# Mutating a nanobody against ribosomal protein eS17

The target is small ribosomal subunit protein eS17 from Candidatus Bathyarchaeota archaeon.

Target sequence: MGKVRTELVKRISLELMERYPEAFTDDFEENKRFLIELNLDISKRLRNRVAGYITRAVKRRKALEGEVEE

Starting nanobody: EVQLVESGGGLVQPGGSLRLSCAASGFTFSGVVMSWVRQAPGKGLEWIGRISPVGFTKYNPSLESLVTISRDNSKNTLYLQMNSLRAEDTATYYCARNLYPGGGGYNGSTGYWGQGTTVTVSS

This is the structural model for those sequences.
């Protein structure tokens, strides 16, 4: 469950971001709601972890585009 | 091909209200964050707000009390409701796709903009 589930979260998240490149935002609740509407065949816990990963990925991209130091 | 067509602009009195529409085609509208922006004569672009595919909105704080963004995914249409209009709201209003694809490097040109619809607020 531990290490393998972390890689699974990443794989699912990246696949969704490629499939829906313009749907996600930097807000966790908005992303979670979008994932709920997709009616994915995954547990609520996994879906929420995927939403978290996607939110962080969007925030990192926005920070780089804004030339924010980090 | 992607098309965004704004409509609903015109002459309105100060204090009046107006609803703008943006008809979208050529892409899966229901899966795209959409935005409204405007440009007053001789000024730069001003961001008004955006709406997520599932209806969550975020607005420019200076405009939040005056505007409401909505969408109808079944009609591929984006809306901007404006109330209590002032002369300073005279501008061309554009709808746009809010793109943050993994590409980066797509400066301004990755967002498709419509031709705009002009709103004039004058007594």
């Amino acid at each position: 469950m531990g290490k393998v589930r972390t890689e699974l979260v990443k794989r699912i998240s990246l696949e969704l971001m490629e499939r829906y490149p313009e749907a996600f935002t930097d807000d966790f609740e908005e992303n979670k709601r979008f994932l709920i509407e997709l009616n994915l065949d995954i547990s609520k816990r996994l879906r929420n972890r995927v939403a978290g990963y996607i939110t962080r990925a969007v925030k990192r991209r926005k920070a780089l585009e804004g030339e924010v130091e980090e | 091909e992607v098309q965004l067509v704004e409509s609903g602009g015109g002459l309105v009195q100060p204090g009046g209200s107006l609803r703008l529409s943006c008809a979208a085609s050529g892409f899966t509208f229901s899966g795209v964050v959409m935005s409204w922006v405007r440009q007053a004569p001789g000024k730069g672009l001003e961001w008004i707000g955006r709406i997520s595919p599932v209806g969550f909105t975020k607005y420019n704080p200076s405009l939040e009390s005056l505007v409401t963004i909505s969408r109808d995914n079944s009609k591929n249409t984006l809306y901007l409701q404006m109330n209590s209009l002032r002369a300073e709201d005279t501008a061309t209003y554009y709808c746009a796709r809010n793109l943050y694809p993994g590409g980066g490097g797509y400066n301004g040109s990755t967002g498709y903009w419509g031709q705009g619809t002009t709103v004039t607020v004058s007594s």

All structures and outcomes here are computed predictions about the interface, and none has been checked by experiment.

## The CDR2 tip and its CDR1 neighbour

Round 1 tries Pro53→Trp in the nanobody's CDR2 (numbering is sequential along each chain), and predicted binding is weaker. Pro53 rests against target Ala23 and Phe34, where a loop meets a helix. With tryptophan there, the nanobody can no longer be placed reliably on the target. Probably the indole is too large for a spot that suits a compact ring, and the starting design remains the baseline.

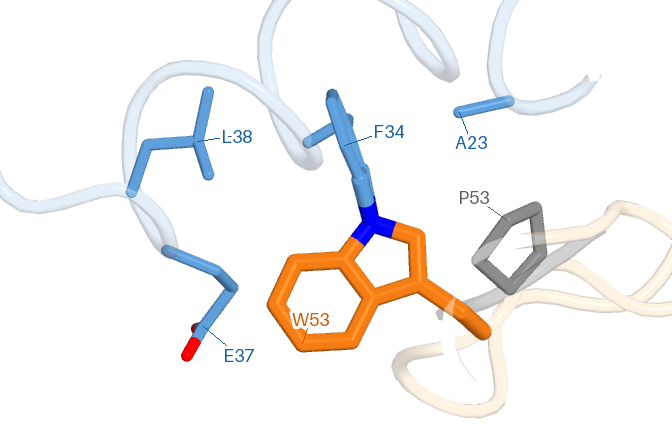
Pro53→Trp, with the old side chain in gray, the new one in orange and target Ala23, Phe34, Glu37 and Leu38 in blue. These views use one predicted model apiece and draw its polar contacts as dashes; the text goes by what most predictions agree on, which may be fewer bonds.

In round 2, Val54→Gly is predicted to be harmful. The valine lies along the target helix, against Arg33, Phe34 and Glu37, and the glycine variant has no dependable binding mode. Removing the side chain takes away packing surface and may also loosen the loop.

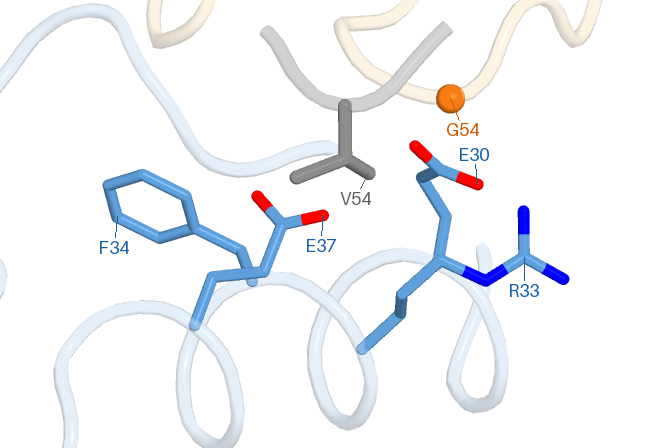
Val54→Gly beside target Glu30, Arg33, Phe34 and Glu37.

Round 3 pairs Val54→Tyr with Gly102→Asp in CDR3 and gives a poorer predicted binder. The complex becomes uncertain, so nothing can be seen to replace the valine's contacts with the helix. Tyrosine may be too bulky here. Gly102 has no consistent contact to lose, but aspartate could alter its loop, so either mutation may be responsible.

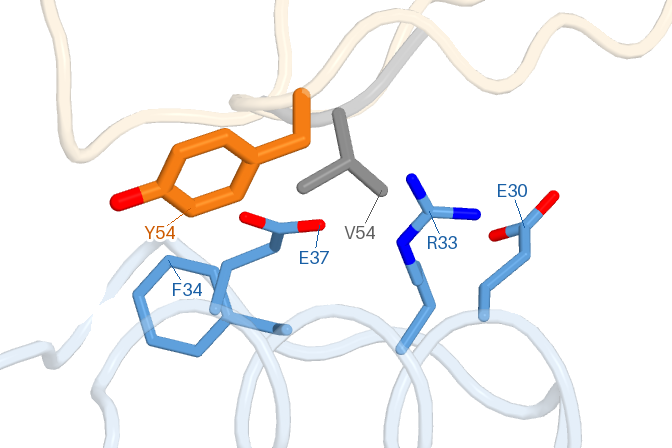
Val54→Tyr with target Glu30, Arg33, Phe34 and Glu37.

Round 4 makes Val33→His in CDR1, which is inferior by the score. Val33 forms a main-chain hydrogen bond with the backbone of target Glu22 and leans on target Ala23. The histidine variant finds no convincing placement. With the two backbones so close, there is likely little room for a larger side chain.

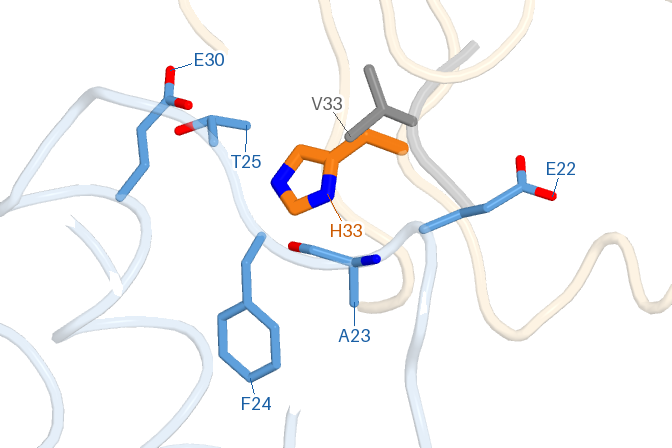
Val33→His near target Glu22, Ala23, Phe24, Thr25 and Glu30.

Val54→Thr, in round 5, is predicted to be harmless, though it brings no gain and is not kept. The nanobody shifts, yet threonine meets the same target residues as valine: Arg33, Phe34 and Glu37. Both are β-branched and similar in size, which suggests that shape matters more here than strict hydrophobicity.

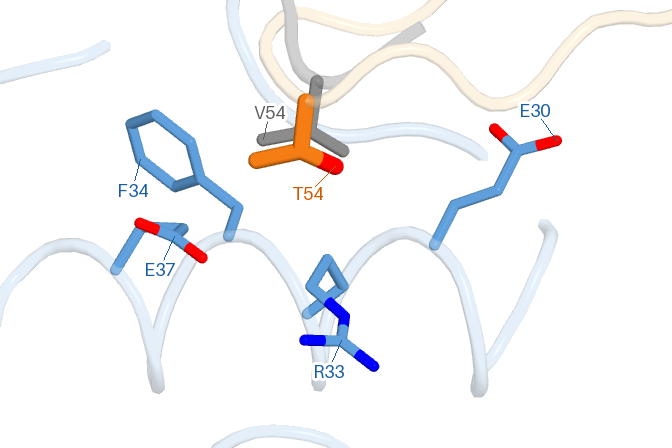
Val54→Thr alongside target Glu30, Arg33, Phe34 and Glu37.

Round 6 combines Arg50→Ser and Pro53→Val in CDR2, and predicted binding weakens. In the baseline, Arg50 forms a salt bridge with target Glu30, while Pro53 sits against target Ala23 and Phe34. The double mutant gives no trustworthy complex. Serine cannot supply the charge and valine lacks proline's backbone constraint, but their effects cannot be separated.

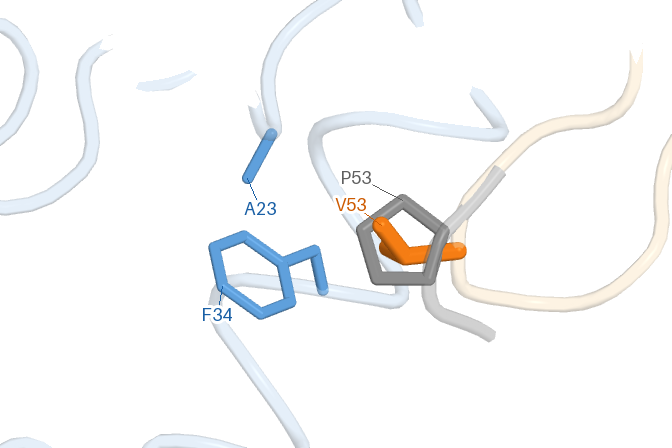
Pro53→Val next to target Ala23 and Phe34.

## The CDR3 loop

Round 7 introduces Leu99→Tyr and leaves predicted binding about the same. Although the nanobody settles differently, neither residue keeps a steady hold on the target, so the aromatic ring apparently has nothing to engage. Leucine stays.

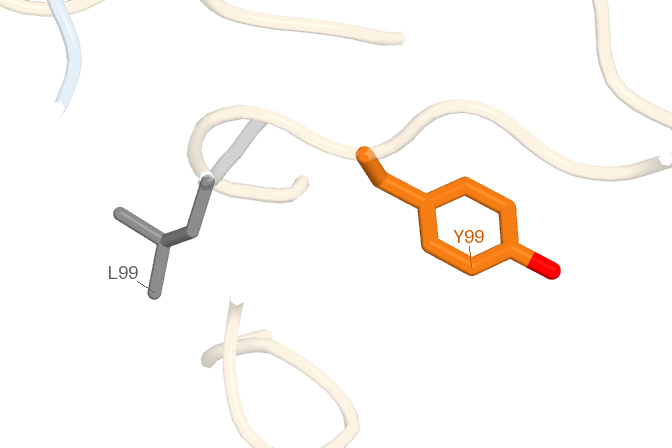
Leu99→Tyr, with the old nanobody overlaid on the new pose and no target residue near enough to draw.

Gly104→Tyr in round 8 is level with the baseline by the score. The glycine only grazes target Glu65, and once the nanobody repositions, the tyrosine has no lasting contact. The added bulk creates no new packing at this position and is not carried forward.

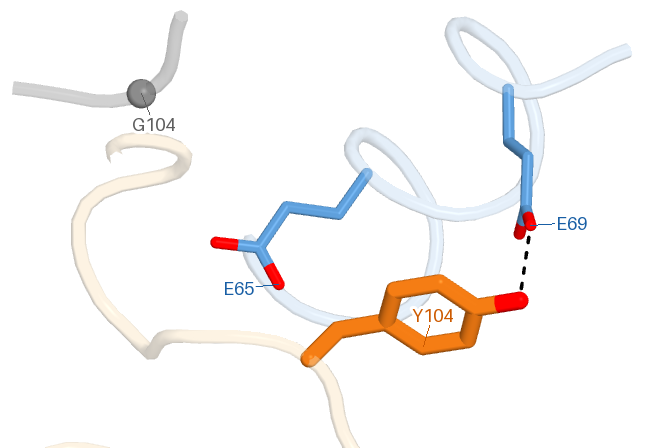
Gly104→Tyr with target Glu65 and Glu69, the old nanobody superposed on the new pose.

Round 9 makes Tyr100→Phe and Pro101→Ser, together predicted to be neutral. Tyr100 lies against target Lys62, whereas in the shifted complex Phe100 lies against target Val58. Ser101 brushes target Phe24, where the proline has no regular partner. One modest contact seems to be traded for another, and the baseline is still the starting design.

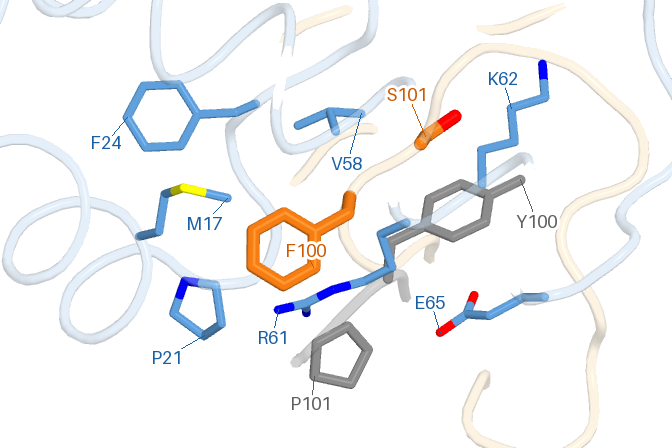
Tyr100→Phe and Pro101→Ser among target residues including Phe24, Val58, Arg61, Lys62 and Glu65.

## CDR1 and the target loop at Glu22

With Val32→Asn, round 10 yields a poorer predicted binder. Val32 packs against target Glu22, right beside the backbone hydrogen bond made by the nanobody's Val33. The asparagine variant cannot be positioned with confidence. A polar amide may cover the aliphatic part of the glutamate less well, or may support the local backbone shape less well than valine does.

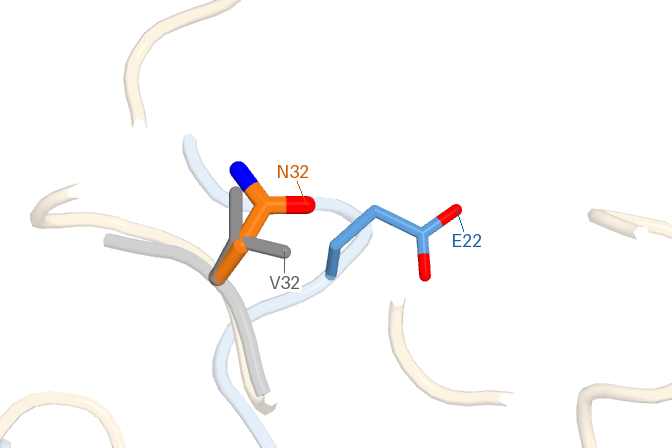
Val32→Asn beside target Glu22.

Round 11 brings Val33→Leu with Gly102→Glu, a pair predicted to be harmful. Val33's contacts with target Glu22 and Ala23 give way to an ill-defined complex, and Gly102 has no steady contact to begin with. The result fits the tight space inferred from histidine at position 33, although adding a negative charge near this acidic surface could also be costly.

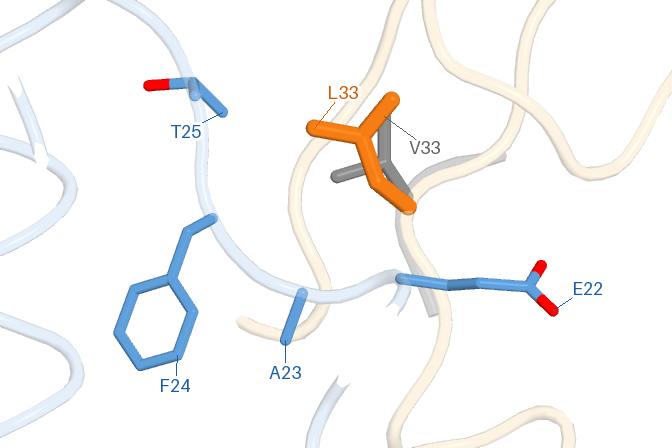
Val33→Leu with target Glu22, Ala23, Phe24 and Thr25.

## Around the target helix at Glu30 and Phe34

Round 12 tests Phe56→Gly in CDR2, and predicted binding is stronger. The phenylalanine lies across target Glu30 and Arg33, while glycine only skims Glu30. The nanobody's Val54 changes partners, however: it gives up target Glu37, packs against Glu30 and gains a backbone hydrogen bond to Arg33. Removing the ring plausibly lets the CDR2 tip seat better on the helix, so a residue that makes contacts can still be worth losing. Gly56 enters the baseline.

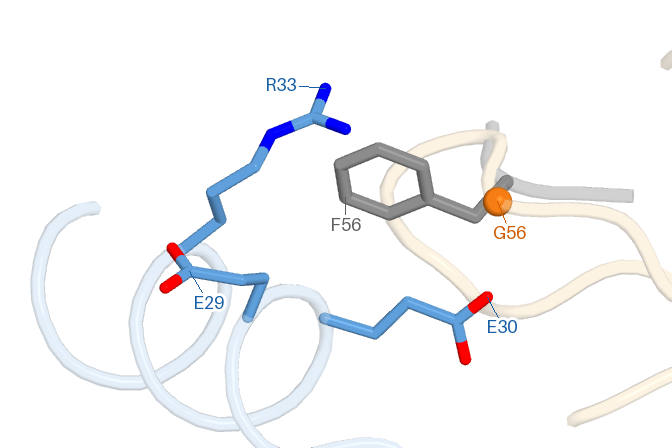
Phe56→Gly near target Glu29, Glu30 and Arg33.

In round 13, Pro53→Gly with Gly102→Asn is inferior to this new baseline by the score. Gly53 loses the proline's packing against target Ala23 and Phe34, and Asn102 loses the faint contacts that Gly102 now makes with target Glu67 and Glu69. The missing proline looks like the greater loss, but the round does not isolate it.

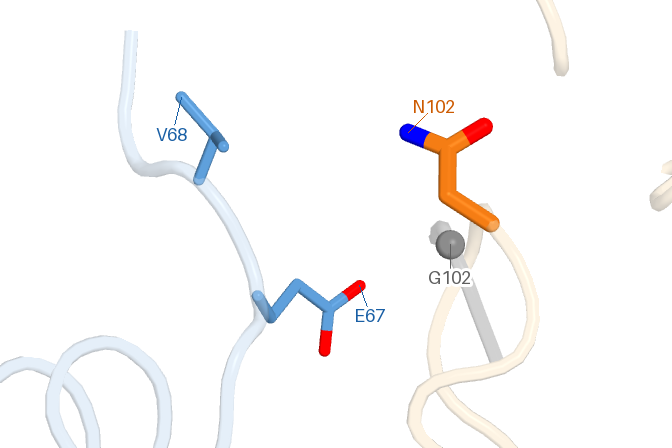
Gly102→Asn with target Glu67 and Val68.

Round 14 makes Gly31→Val and Val33→Pro in CDR1, and predicted binding is far weaker. Beforehand, Gly31 lightly touches target Glu22 and Ala23, and Val33 holds its backbone bond to Glu22. Afterwards no credible arrangement emerges. Proline has no amide hydrogen and restricts the main chain, so it could well disrupt that pairing, though Val31 may contribute.

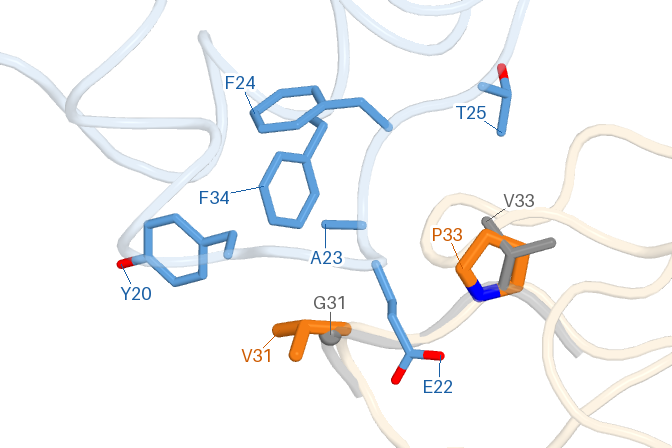
Val33→Pro and Gly31→Val among target residues including Tyr20, Glu22, Ala23 and Phe34.

Gly31→Phe and Tyr100→Arg, in round 15, produce a better predicted binder. Where glycine makes only glancing contact, Phe31 packs against target Tyr20 and Phe34 and forms a main-chain hydrogen bond with the backbone of Ala23. Position 100 exchanges its packing on target Lys62 for light contact with Arg61 and Glu65. The nanobody also shifts, and its Asn98 comes away from target Glu22. The new aromatic cluster is an attractive explanation, but neither mutation is tested alone, and both join the baseline.

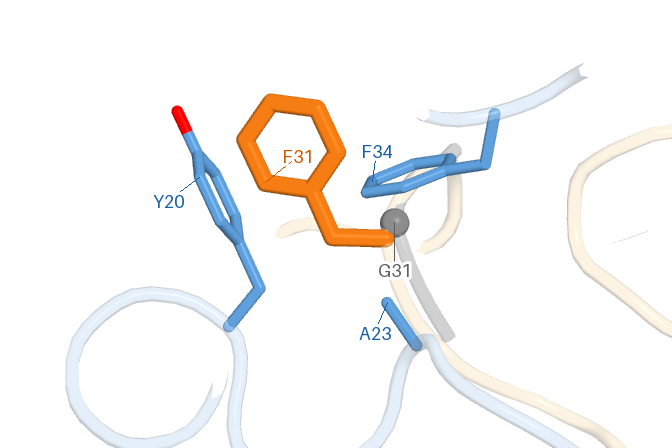
Gly31→Phe with target Tyr20, Ala23 and Phe34.

Round 16 repeats Pro53→Trp on this baseline, where it is predicted to be very harmful. Proline still sits against target Ala23 and Phe34, and tryptophan again leaves the binding mode unresolved. The penalty is larger than in round 1, perhaps because the nanobody's Phe31 now relies on the same two target residues.

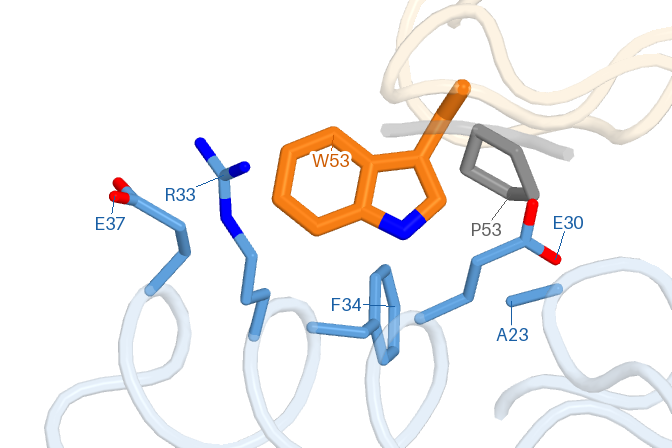
Pro53→Trp amid target Ala23, Glu30, Arg33, Phe34 and Glu37.

## The flanks of CDR3 and CDR2

Round 17 makes Gly108→Arg in CDR3, which is superior by the score. Neither residue has a persistent target contact. The only new contact puts the nanobody's Arg100 near target Arg61, a pairing of like charges that would normally be unfavorable, so the contacts do not explain the gain. Longer-range attraction to the acidic site is one possibility. Arg108 is carried forward.

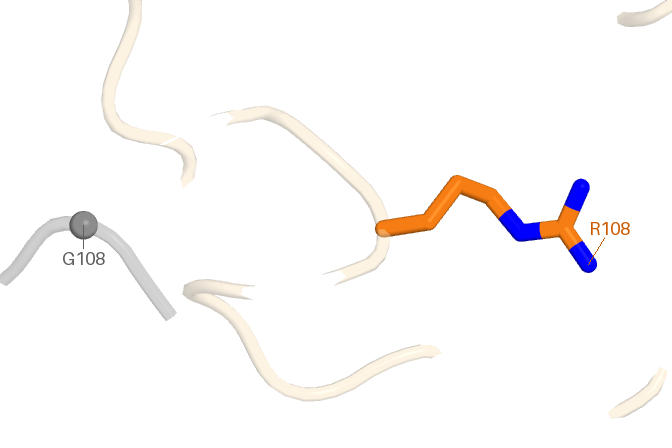
Gly108→Arg, with the old nanobody laid over the new pose and no target residue within drawing range.

In round 18, Gly56→Ser weakens predicted binding. Serine turns glycine's slight touch on target Glu30 into packing and adds a hydrogen bond to target Arg33, so the contacts alone would suggest the opposite. Since phenylalanine also fares worse than glycine, the loop may need glycine's conformational freedom or simply the empty space. Gly56 stays.

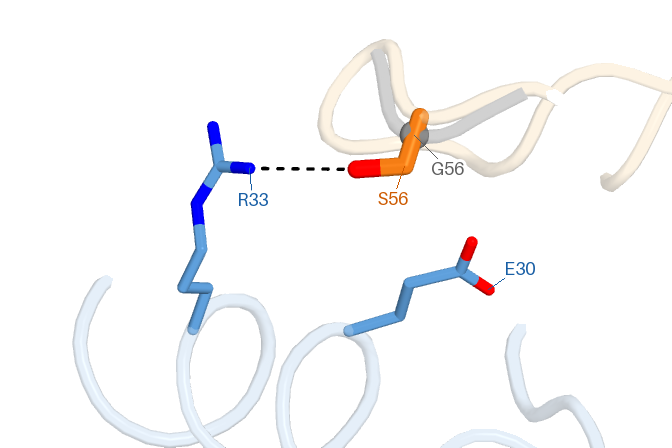
Gly56→Ser beside target Glu30 and Arg33.

Round 19 tries Thr57→Phe in CDR2 and gives a poorer predicted binder. Both residues make only marginal contact with target Glu30, leaving the cause unclear. The ring gains no packing against the target, and threonine is retained.

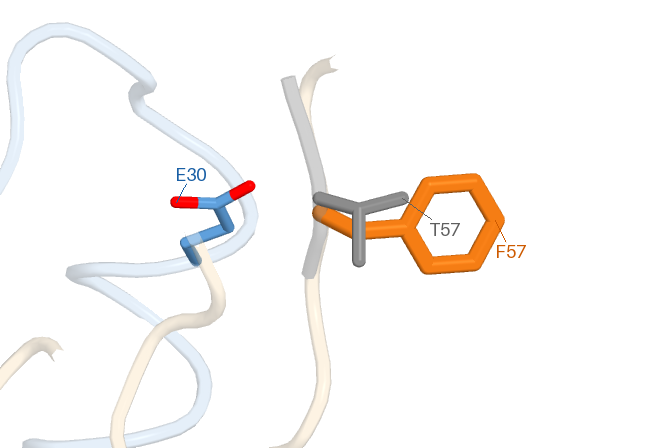
Thr57→Phe near target Glu30.

## The whole interface

The best design overall is the baseline from round 17, which carries Gly31→Phe, Phe56→Gly, Tyr100→Arg and Gly108→Arg. It is a far better predicted binder than the starting nanobody, and its interface is modelled with confidence.

Final nanobody: EVQLVESGGGLVQPGGSLRLSCAASGFTFSFVVMSWVRQAPGKGLEWIGRISPVGGTKYNPSLESLVTISRDNSKNTLYLQMNSLRAEDTATYYCARNLRPGGGGYNRSTGYWGQGTTVTVSS

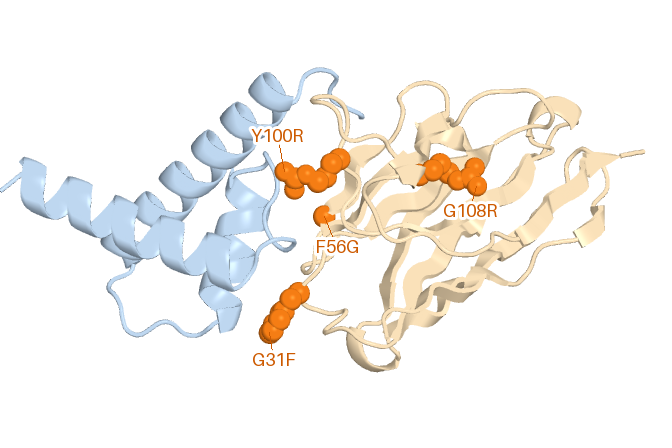
The final complex, with the target in pale blue, the nanobody in pale orange and the side chains that differ from the start as orange spheres.

The predictions favor a close fit of CDR1 and CDR2 around target Glu22, Ala23 and Phe34. In CDR1, that means valines at 32 and 33, with backbone hydrogen bonds from positions 31 and 33 to the target loop. An aromatic ring at 31 reaches target Tyr20 and Phe34, although its benefit is seen only together with Arg100. In CDR2, they favor proline at 53, a small β-branched residue at 54 (valine, or threonine in the starting design) and glycine at 56, with Ser52 resting against target Glu30.

Around this core, the modelled interface matches the target's acidic residues with positive side chains. The nanobody's Arg50 forms salt bridges with target Asp26 and Glu30, Lys58 with target Asp26, Arg97 with target Glu22, and Arg100 with target Glu65. Arginine is also favored at 108 without a steady contact. In the final model Asn98 again meets target Glu22, while Pro101 and the framework residues Trp47 and Pro61 lie against the target's acidic tail, though none of these is tested alone.

The predictions argue against bulk at 53, stripping the side chain from 54, asparagine at 32, histidine at 33, serine or phenylalanine at 56, and phenylalanine at 57. Leucine or proline at 33, tyrosine at 54, and replacement of Arg50 or Gly102 also look risky, but that evidence comes only from paired mutations. What they favor overall is compact side chains where the two proteins come closest, undisturbed backbone pairing and positive charge around the rim.